# Side chains at a minibinder interface with a Spirurina exonuclease domain protein

A phenylalanine on one helix of the target marks this site, its ring touched by side chains from both the sheet and the helix of the binder. The target is an exonuclease domain-containing protein from Spirurina, possibly a single domain of it, and the binder is a 63-residue miniprotein with three strands and a helix.

Target sequence: MNPILKSLHSHVLPSFLHKFSTSYGHFAKTGSWKYLTQSASIPKIQAMNQKIPATNKQSFDYFLVLDFEATCEEGIKIMPHQEIIEFPVIQLSGENLEEVGRFHRYVRPTERPILTSFCTDLTGIVQETVANQETLPDVLNAFDKWLIDSNLINADRSMKSLFTFITCGDWDLGVLLPSEANYRNLELPEQAF

Starting binder sequence: MVKVKQYITIDPLGPGEEPGTYTYRVTRHTADPDDPDGVIETILVEVTAKPEDLLAVLRAFAQ

Backbone model:
Amino acid sequence: MNPILKSLHSHVLPSFLHKFSTSYGHFAKTGSWKYLTQSASIPKIQAMNQKIPATNKQSFDYFLVLDFEATCEEGIKIMPHQEIIEFPVIQLSGENLEEVGRFHRYVRPTERPILTSFCTDLTGIVQETVANQETLPDVLNAFDKWLIDSNLINADRSMKSLFTFITCGDWDLGVLLPSEANYRNLELPEQAF
Amino acid sequence: MVKVKQYITIDPLGPGEEPGTYTYRVTRHTADPDDPDGVIETILVEVTAKPEDLLAVLRAFAQ
């Protein structure tokens, strides 16, 4: 375990991998399939007692591993709205899973600008870390520019590489980012999201 | 009604049969263009692995 964690160059990827070693946030789905699943059998793999077959290449050139941190309050839903405070993305090569790029920004919360002590204890993010940072709209614009600079999209914003986001669970991209974007009337960068 | 158009999730389902392993579900999520509240979920694979081996599996099964 430790060699993989040590080979990753930020706390973002080790924190992401740690979620996979625990039942934190685990929700078992009872086999309910949305309408595109149409009873297809699910492949089951006893991974990692065997090398992954070289002939079954996946199609993505890159994986973008993403793991937001957000404002929170002990025991209750934070008001008026939960806000992203860390926007970390690790670009992995689809060929060898080595890190080939990263985008990492802290984000200044504006609706609840003072972090709770609970949030700081949980995330490790102290007030000074976020106090002078850009807000989410500016960070999203910076992320769009990073996609160009990393050759994931062209300067005219057409696709250049095939990539997908990877998250642990569906909260970050299924709930958190859409909810804050809707709250702020933001558009997301279309090529990434 | 802002939605992320497509992404892949990895969800731990529970411990695997071998010690130190976990079973993970890899799911593609796609916003339904015809339903502003709809998300189409496609389970791609369930993988039992040690956490440190999971990134190598992403190469084969995340799509």

All structures and binding effects here are inferred by computation, not observed in experiments. The phenylalanine is target Phe20. Nearby, the binder's first strand pairs with the target strand running through Phe165 and Thr167. Each trial edits the incumbent, the best binder so far, and is compared with it.

## The two ends of the binder

Trial 1 changes phenylalanine 61 to tryptophan, at the end of the binder helix, and the modelled interface is about as good as before. Phe61 rests against target Ile45, whereas the larger indole meets target Gln58 and Phe63. Elsewhere, binder Lys5 gains a salt bridge to target Glu190 and binder Leu58 loses target Phe63, so gains and losses may cancel. Phe61 stays.

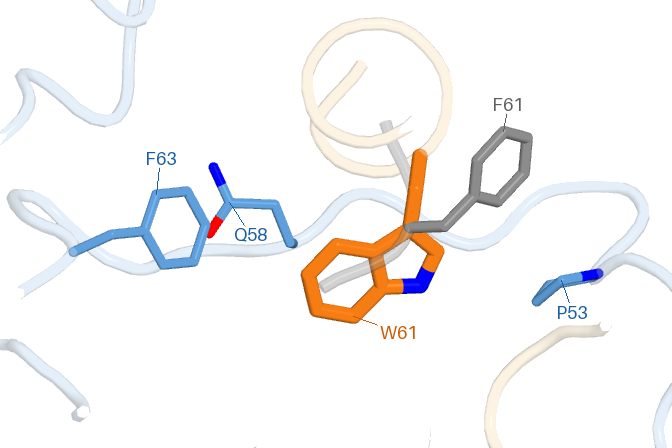
Phenylalanine 61 to tryptophan near target Pro53, Gln58 and Phe63, with the old binder laid onto the new pose, the old side chain gray, the new one orange and target residues blue. These views use one predicted model apiece and draw its polar contacts as dashes; the description keeps to bonds found in a majority of the models.

Trial 2 changes valine 2 to serine in the binder's N-terminal loop. The calculation has no real preference. Val2 lies against target Ala181, Asn182 and Leu188. Serine retains the Leu188 contact and the backbone hydrogen bond to Asn182, and adds a hydrogen bond to the backbone of target Leu186, which may make up for the lost packing. The incumbent keeps valine.

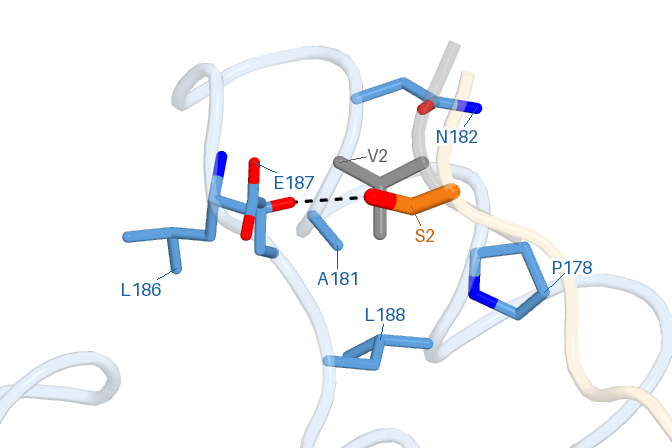
Valine 2 to serine, with target Ala181, Asn182, Leu186 and Leu188.

In trial 3, phenylalanine 61 to methionine leaves predicted binding essentially unchanged. The flexible, nonpolar side chain touches target Phe63 in place of Ile45. With phenylalanine, tryptophan and methionine faring alike, this position seems to accept large hydrophobic groups of different shapes. The starting design remains the incumbent.

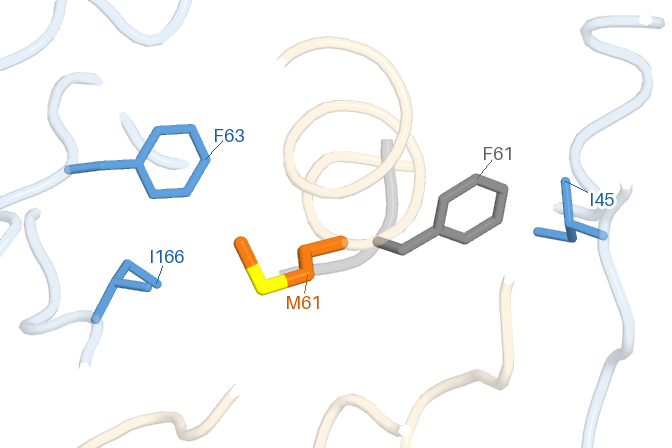
Phenylalanine 61 to methionine, with target Ile45, Phe63 and Ile166.

## The first strand and its approach

Trial 4 combines valine 4 to leucine, in the N-terminal loop, with isoleucine 10 to lysine, in the first strand. The pair is strongly disfavored by the calculation. In the incumbent, Val4 sits against target Leu173 and Phe193, while Ile10 meets target Phe20 and Ile166 and pairs its backbone with Thr167 and Gly169. The variant cannot be placed reliably on the target, so its contacts are unknown. Putting a charge among nonpolar side chains is a plausible cause, although the bulkier leucine may also contribute. Neither edit is kept.

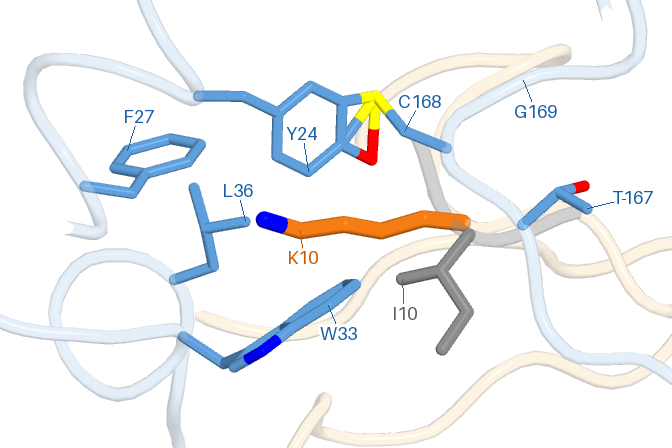
Isoleucine 10 to lysine, with target Tyr24, Phe27, Trp33, Thr167 and Gly169.

Trial 5 changes tyrosine 7 to isoleucine and isoleucine 10 to valine, both in the first strand, and the modelled interface deteriorates. Tyr7 lies along target Asp170, Leu173 and Gly174 and hydrogen bonds to the Gly174 backbone. Isoleucine, with no hydroxyl to make that bond, contacts target Trp33, Phe165 and Leu173. Val10 preserves the strand pairing and the contact with target Phe20 but, one carbon smaller, no longer reaches Ile166. Either loss could matter, and both edits are dropped.

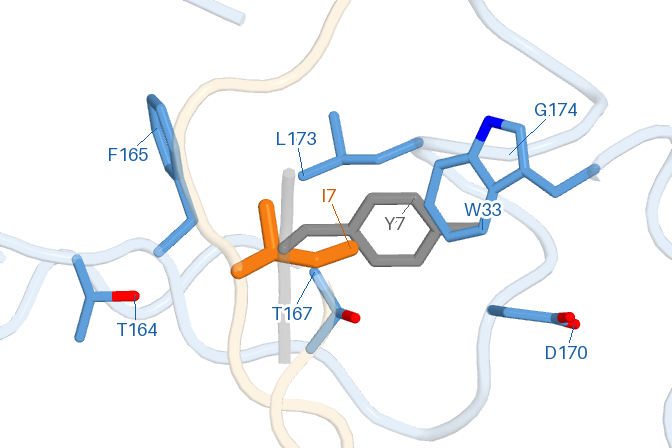
Tyrosine 7 to isoleucine, with target Trp33, Phe165, Asp170, Leu173 and Gly174.

## The third strand and the N-terminal loop

Trial 6 pairs methionine 1 to glutamate, at the N-terminus, with isoleucine 43 to methionine, in the third strand. Together they are predicted to strengthen binding. Residue 1 only grazes target Asn182 before and after, and Met43 gives up the contact that Ile43 makes with target Ile42 without finding a stable replacement. The binder shifts: its Leu55 gains target Leu92, while its third strand loses some packing. These contacts do not explain the gain, and neither edit can be credited alone. Both enter the new incumbent.

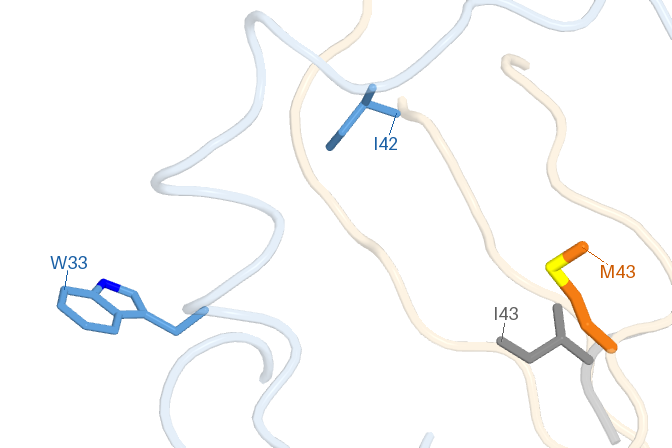
Isoleucine 43 to methionine, with target Trp33 and Ile42.

Trial 7 changes glutamine 6 to asparagine, just before the first strand, and the modelled interface improves. Gln6 merely brushes target Phe60 and Thr164. In a shifted pose, Asn6 nestles against target Thr164 and Phe193, and its side chain hydrogen bonds to Thr164 and to the backbones of Phe163 and Ala192. Its own backbone bonds to target Thr164, Phe165 and Phe193.

Both residues carry an amide that can donate and accept hydrogen bonds, so the difference is probably one of reach. One methylene shorter, asparagine appears to hold that amide where it can link the target strand to the target's C-terminus. Asn6 is carried forward.

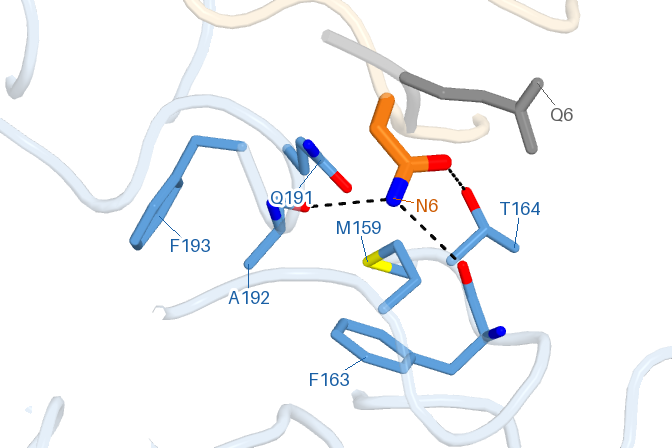
Glutamine 6 to asparagine near target Phe163, Thr164, Ala192 and Phe193, with the old binder laid onto the new pose.

Trial 8, glutamate 41 to glutamine in the third strand, makes little difference to predicted binding. Glu41 touches target Pro43 and sits near the similarly charged target Asp170. Glutamine removes that repulsion, but the pose moves and Gln41 has no lasting contact with the target. The repulsion may be mild, or its relief may be offset by lost packing. Glu41 stays.

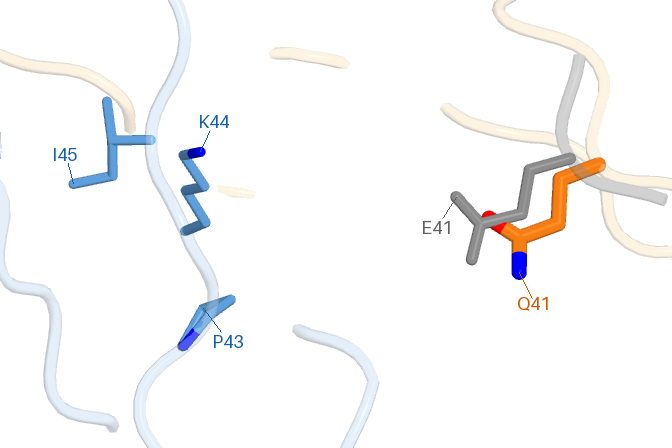
Glutamate 41 to glutamine, with target Pro43, Lys44 and Ile45.

Trial 9 joins asparagine 6 to serine with leucine 44 to serine, in the third strand. This combination is predicted to weaken binding. Residue 44 is peripheral in either form, skimming target Ile52 as leucine and Ile45 and Asn49 as serine. Ser6 makes only glancing contact with target Thr164, Phe165 and Phe193, and the hydrogen bond network of Asn6 disappears as the binder shifts. Serine is probably too short and has too few polar atoms to stand in for the amide, though a cost at position 44 cannot be excluded. The incumbent stands.

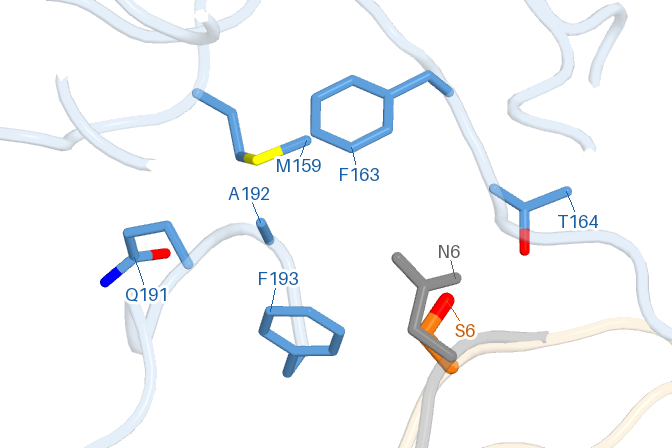
Asparagine 6 to serine, with target Phe163, Thr164, Ala192 and Phe193.

## The helix and the first strand

Trial 10 changes glycine 14 to serine in the first strand and leucine 54 to isoleucine in the helix. The pair is favored by the calculation. Gly14 has no consistent partner, and Ser14 only lightly touches target Tyr24. Residue 54 leans on target Phe20 before and after. The clearer changes lie further along the repositioned helix, where binder Leu55 gains target Phe16, and binder Phe61 gains packing and a backbone hydrogen bond with target Phe60.

Isoleucine branches closer to the backbone than leucine and may reseat the helix, while serine may steady a strand that glycine leaves flexible. The trial cannot separate these effects, and both edits join the incumbent.

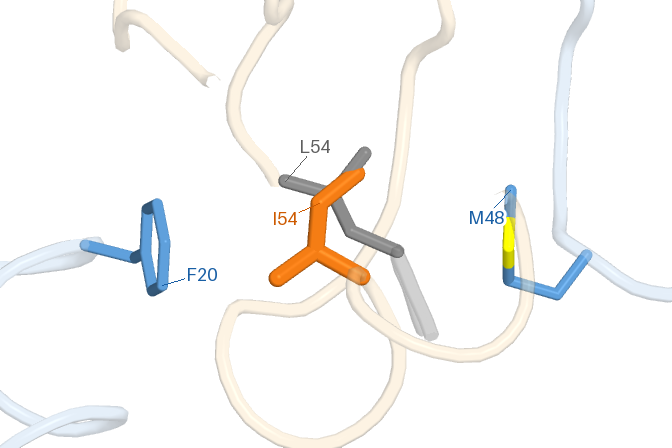
Leucine 54 to isoleucine, with target Phe20 and Met48.

Trial 11 changes isoleucine 8 to tyrosine in the first strand and alanine 62 to methionine just past the helix. The modelled interface deteriorates. Tyr8 keeps the strand pairing and the contact with target Thr164, but exchanges target Ile166 for Phe60. Met62 keeps target Phe63 and likewise meets Phe60, in place of Gly94. As the pose shifts, binder Asn6 loses its hydrogen bonds to target Phe163 and Thr164. Added bulk at one or both positions may push that network out of alignment. Neither edit is retained.

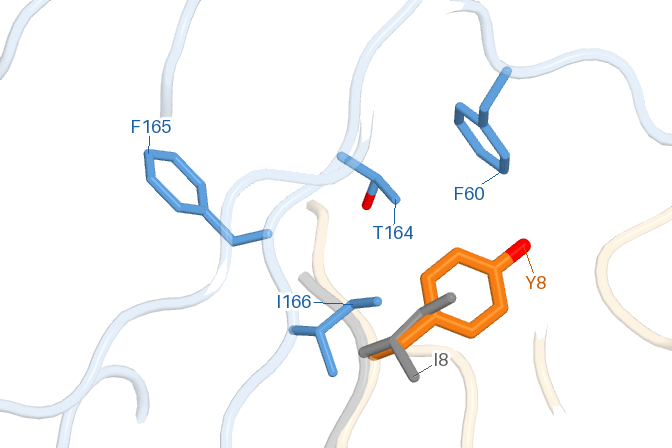
Isoleucine 8 to tyrosine, with target Phe60, Thr164, Phe165 and Ile166.

## Target Phe20 and the adjoining loop

Trial 12 changes binder tyrosine 24 to isoleucine in the second strand and alanine 49 to leucine in the third, and is disfavored by the calculation. Binder Tyr24 both rests against target Phe20 and hydrogen bonds to its backbone, whereas isoleucine keeps only the packing. Ala49 has no regular target contact, and Leu49 just reaches target Met48. The binder also moves, taking its Ile10 from target Phe20 to Phe16. The missing hydroxyl is a reasonable suspect, but this pair alone cannot establish that. The incumbent is unchanged.

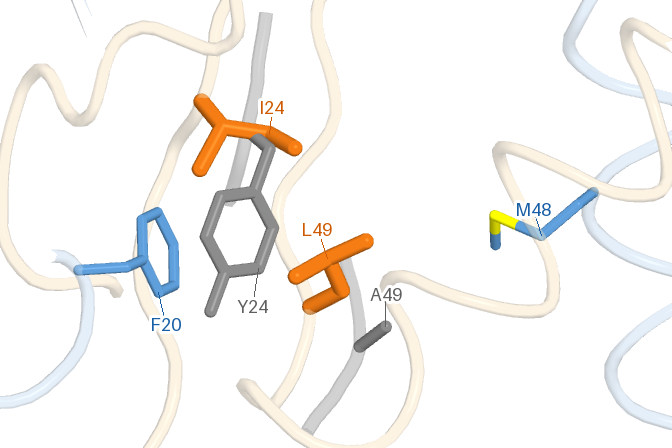
Binder tyrosine 24 to isoleucine and alanine 49 to leucine, with target Phe20 and Met48.

Trial 13 makes the edit of binder tyrosine 24 to isoleucine by itself, which is predicted to weaken binding greatly. Here Ile24 holds no stable target contact, so both the hydrogen bond and the packing with Phe20 are gone. In the altered pose, binder Ile8, Pro12 and Pro51 lose target Ile166, Tyr24 and Ser21, respectively. Tyrosine's long ring and terminal hydroxyl seem to fix this side of the binder in place. Leu49 apparently softens the loss in trial 12, although its slight contact does not show how. The tyrosine stays.

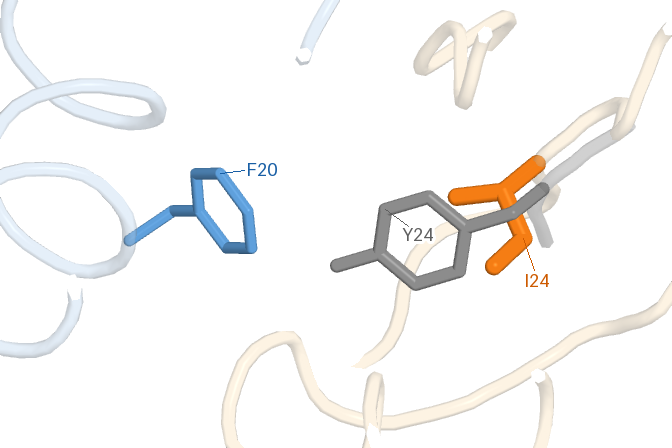
Binder tyrosine 24 to isoleucine, with target Phe20.

Trial 14 combines proline 12 to leucine in the first strand with aspartate 53 to alanine in the helix, and the modelled interface deteriorates. Pro12 fits against target Ser23 and Tyr24, while the longer leucine meets target Trp33 instead. The pose changes, and binder Arg28 loses its hydrogen bond to target Thr164. Leucine may be too large for the space beside the loop. Residue 53 has no persistent target contact in either form, but could act through the binder's own fold. Both edits are set aside.

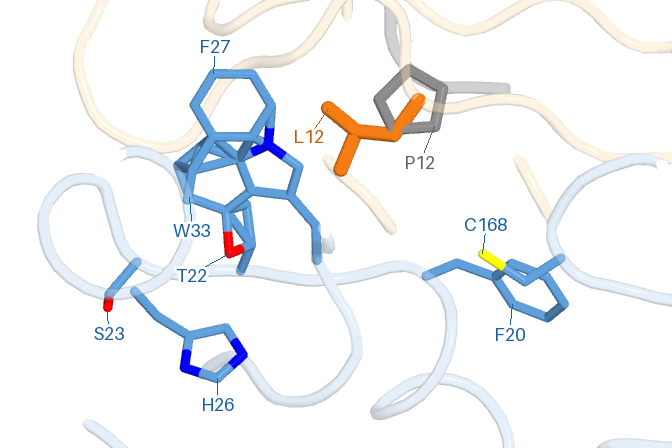
Proline 12 to leucine, with target Phe20, Ser23, Phe27 and Trp33.

Trial 15 changes proline 12 to threonine, and the calculation rates it about level with the incumbent. Proline's packing against target Ser23 and Tyr24 gives way to light contact with those residues and with Phe20 and Gly25. The proline ring thus seems dispensable when its replacement is similarly compact. Pro12 is retained.

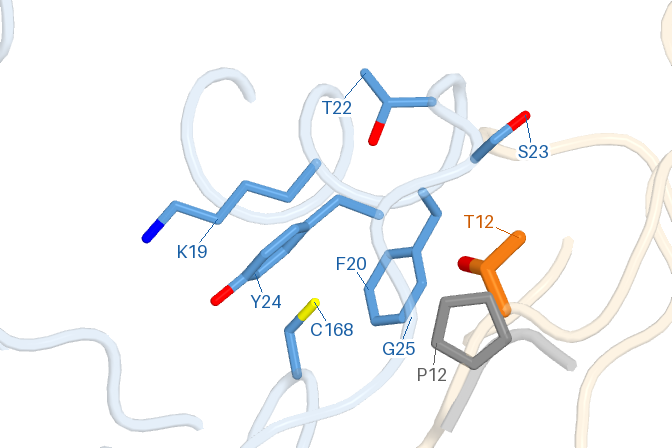
Proline 12 to threonine, with target Phe20, Ser23, Tyr24 and Gly25.

## The interface as a whole

The best design is the incumbent from trial 10, which the calculation favors over the start by a wide margin, with a confidently predicted interface. It carries methionine 1 to glutamate, glutamine 6 to asparagine, glycine 14 to serine, isoleucine 43 to methionine and leucine 54 to isoleucine.

Final binder sequence: EVKVKNYITIDPLSPGEEPGTYTYRVTRHTADPDDPDGVIETMLVEVTAKPEDILAVLRAFAQ

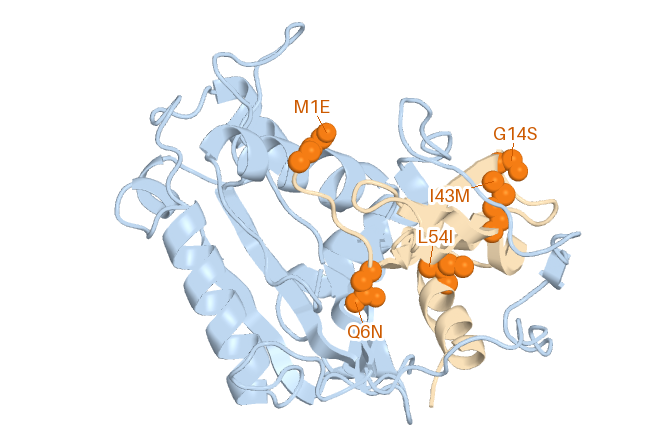
The whole final complex, with the target pale blue, the binder pale orange and side chains that differ from the start as orange spheres.

The predictions favor a binder whose first strand pairs with the target from Phe165 to Gly169, flanked by side chains that both pack and hydrogen bond. The clearest cases, each isolated by a single edit, are asparagine at binder position 6, beside target Thr164 and the C-terminus, and tyrosine at binder position 24, against target Phe20. Paired edits suggest also keeping binder Tyr7 near target Asp170 and Leu173, Ile8 on target Ile166, and Ile10 on target Phe20. The binder helix presents a nonpolar face, with Ile54, Leu55, Leu58 and Phe61 meeting target Phe20, Phe16, Phe63 and Phe60. Ile54 is favored in company with Ser14, as Glu1 is with Met43.

In the designs where they are tested, the calculation tolerates serine at binder position 2, threonine at 12, glutamine at 41, and tryptophan or methionine at 61. It disfavors glutamine at 6 and isoleucine at 24. With the caution due to paired edits, the predictions also argue against serine at 6, a charge at 10, smaller side chains at 7 and 10, and extra bulk at 8, 12 or 62.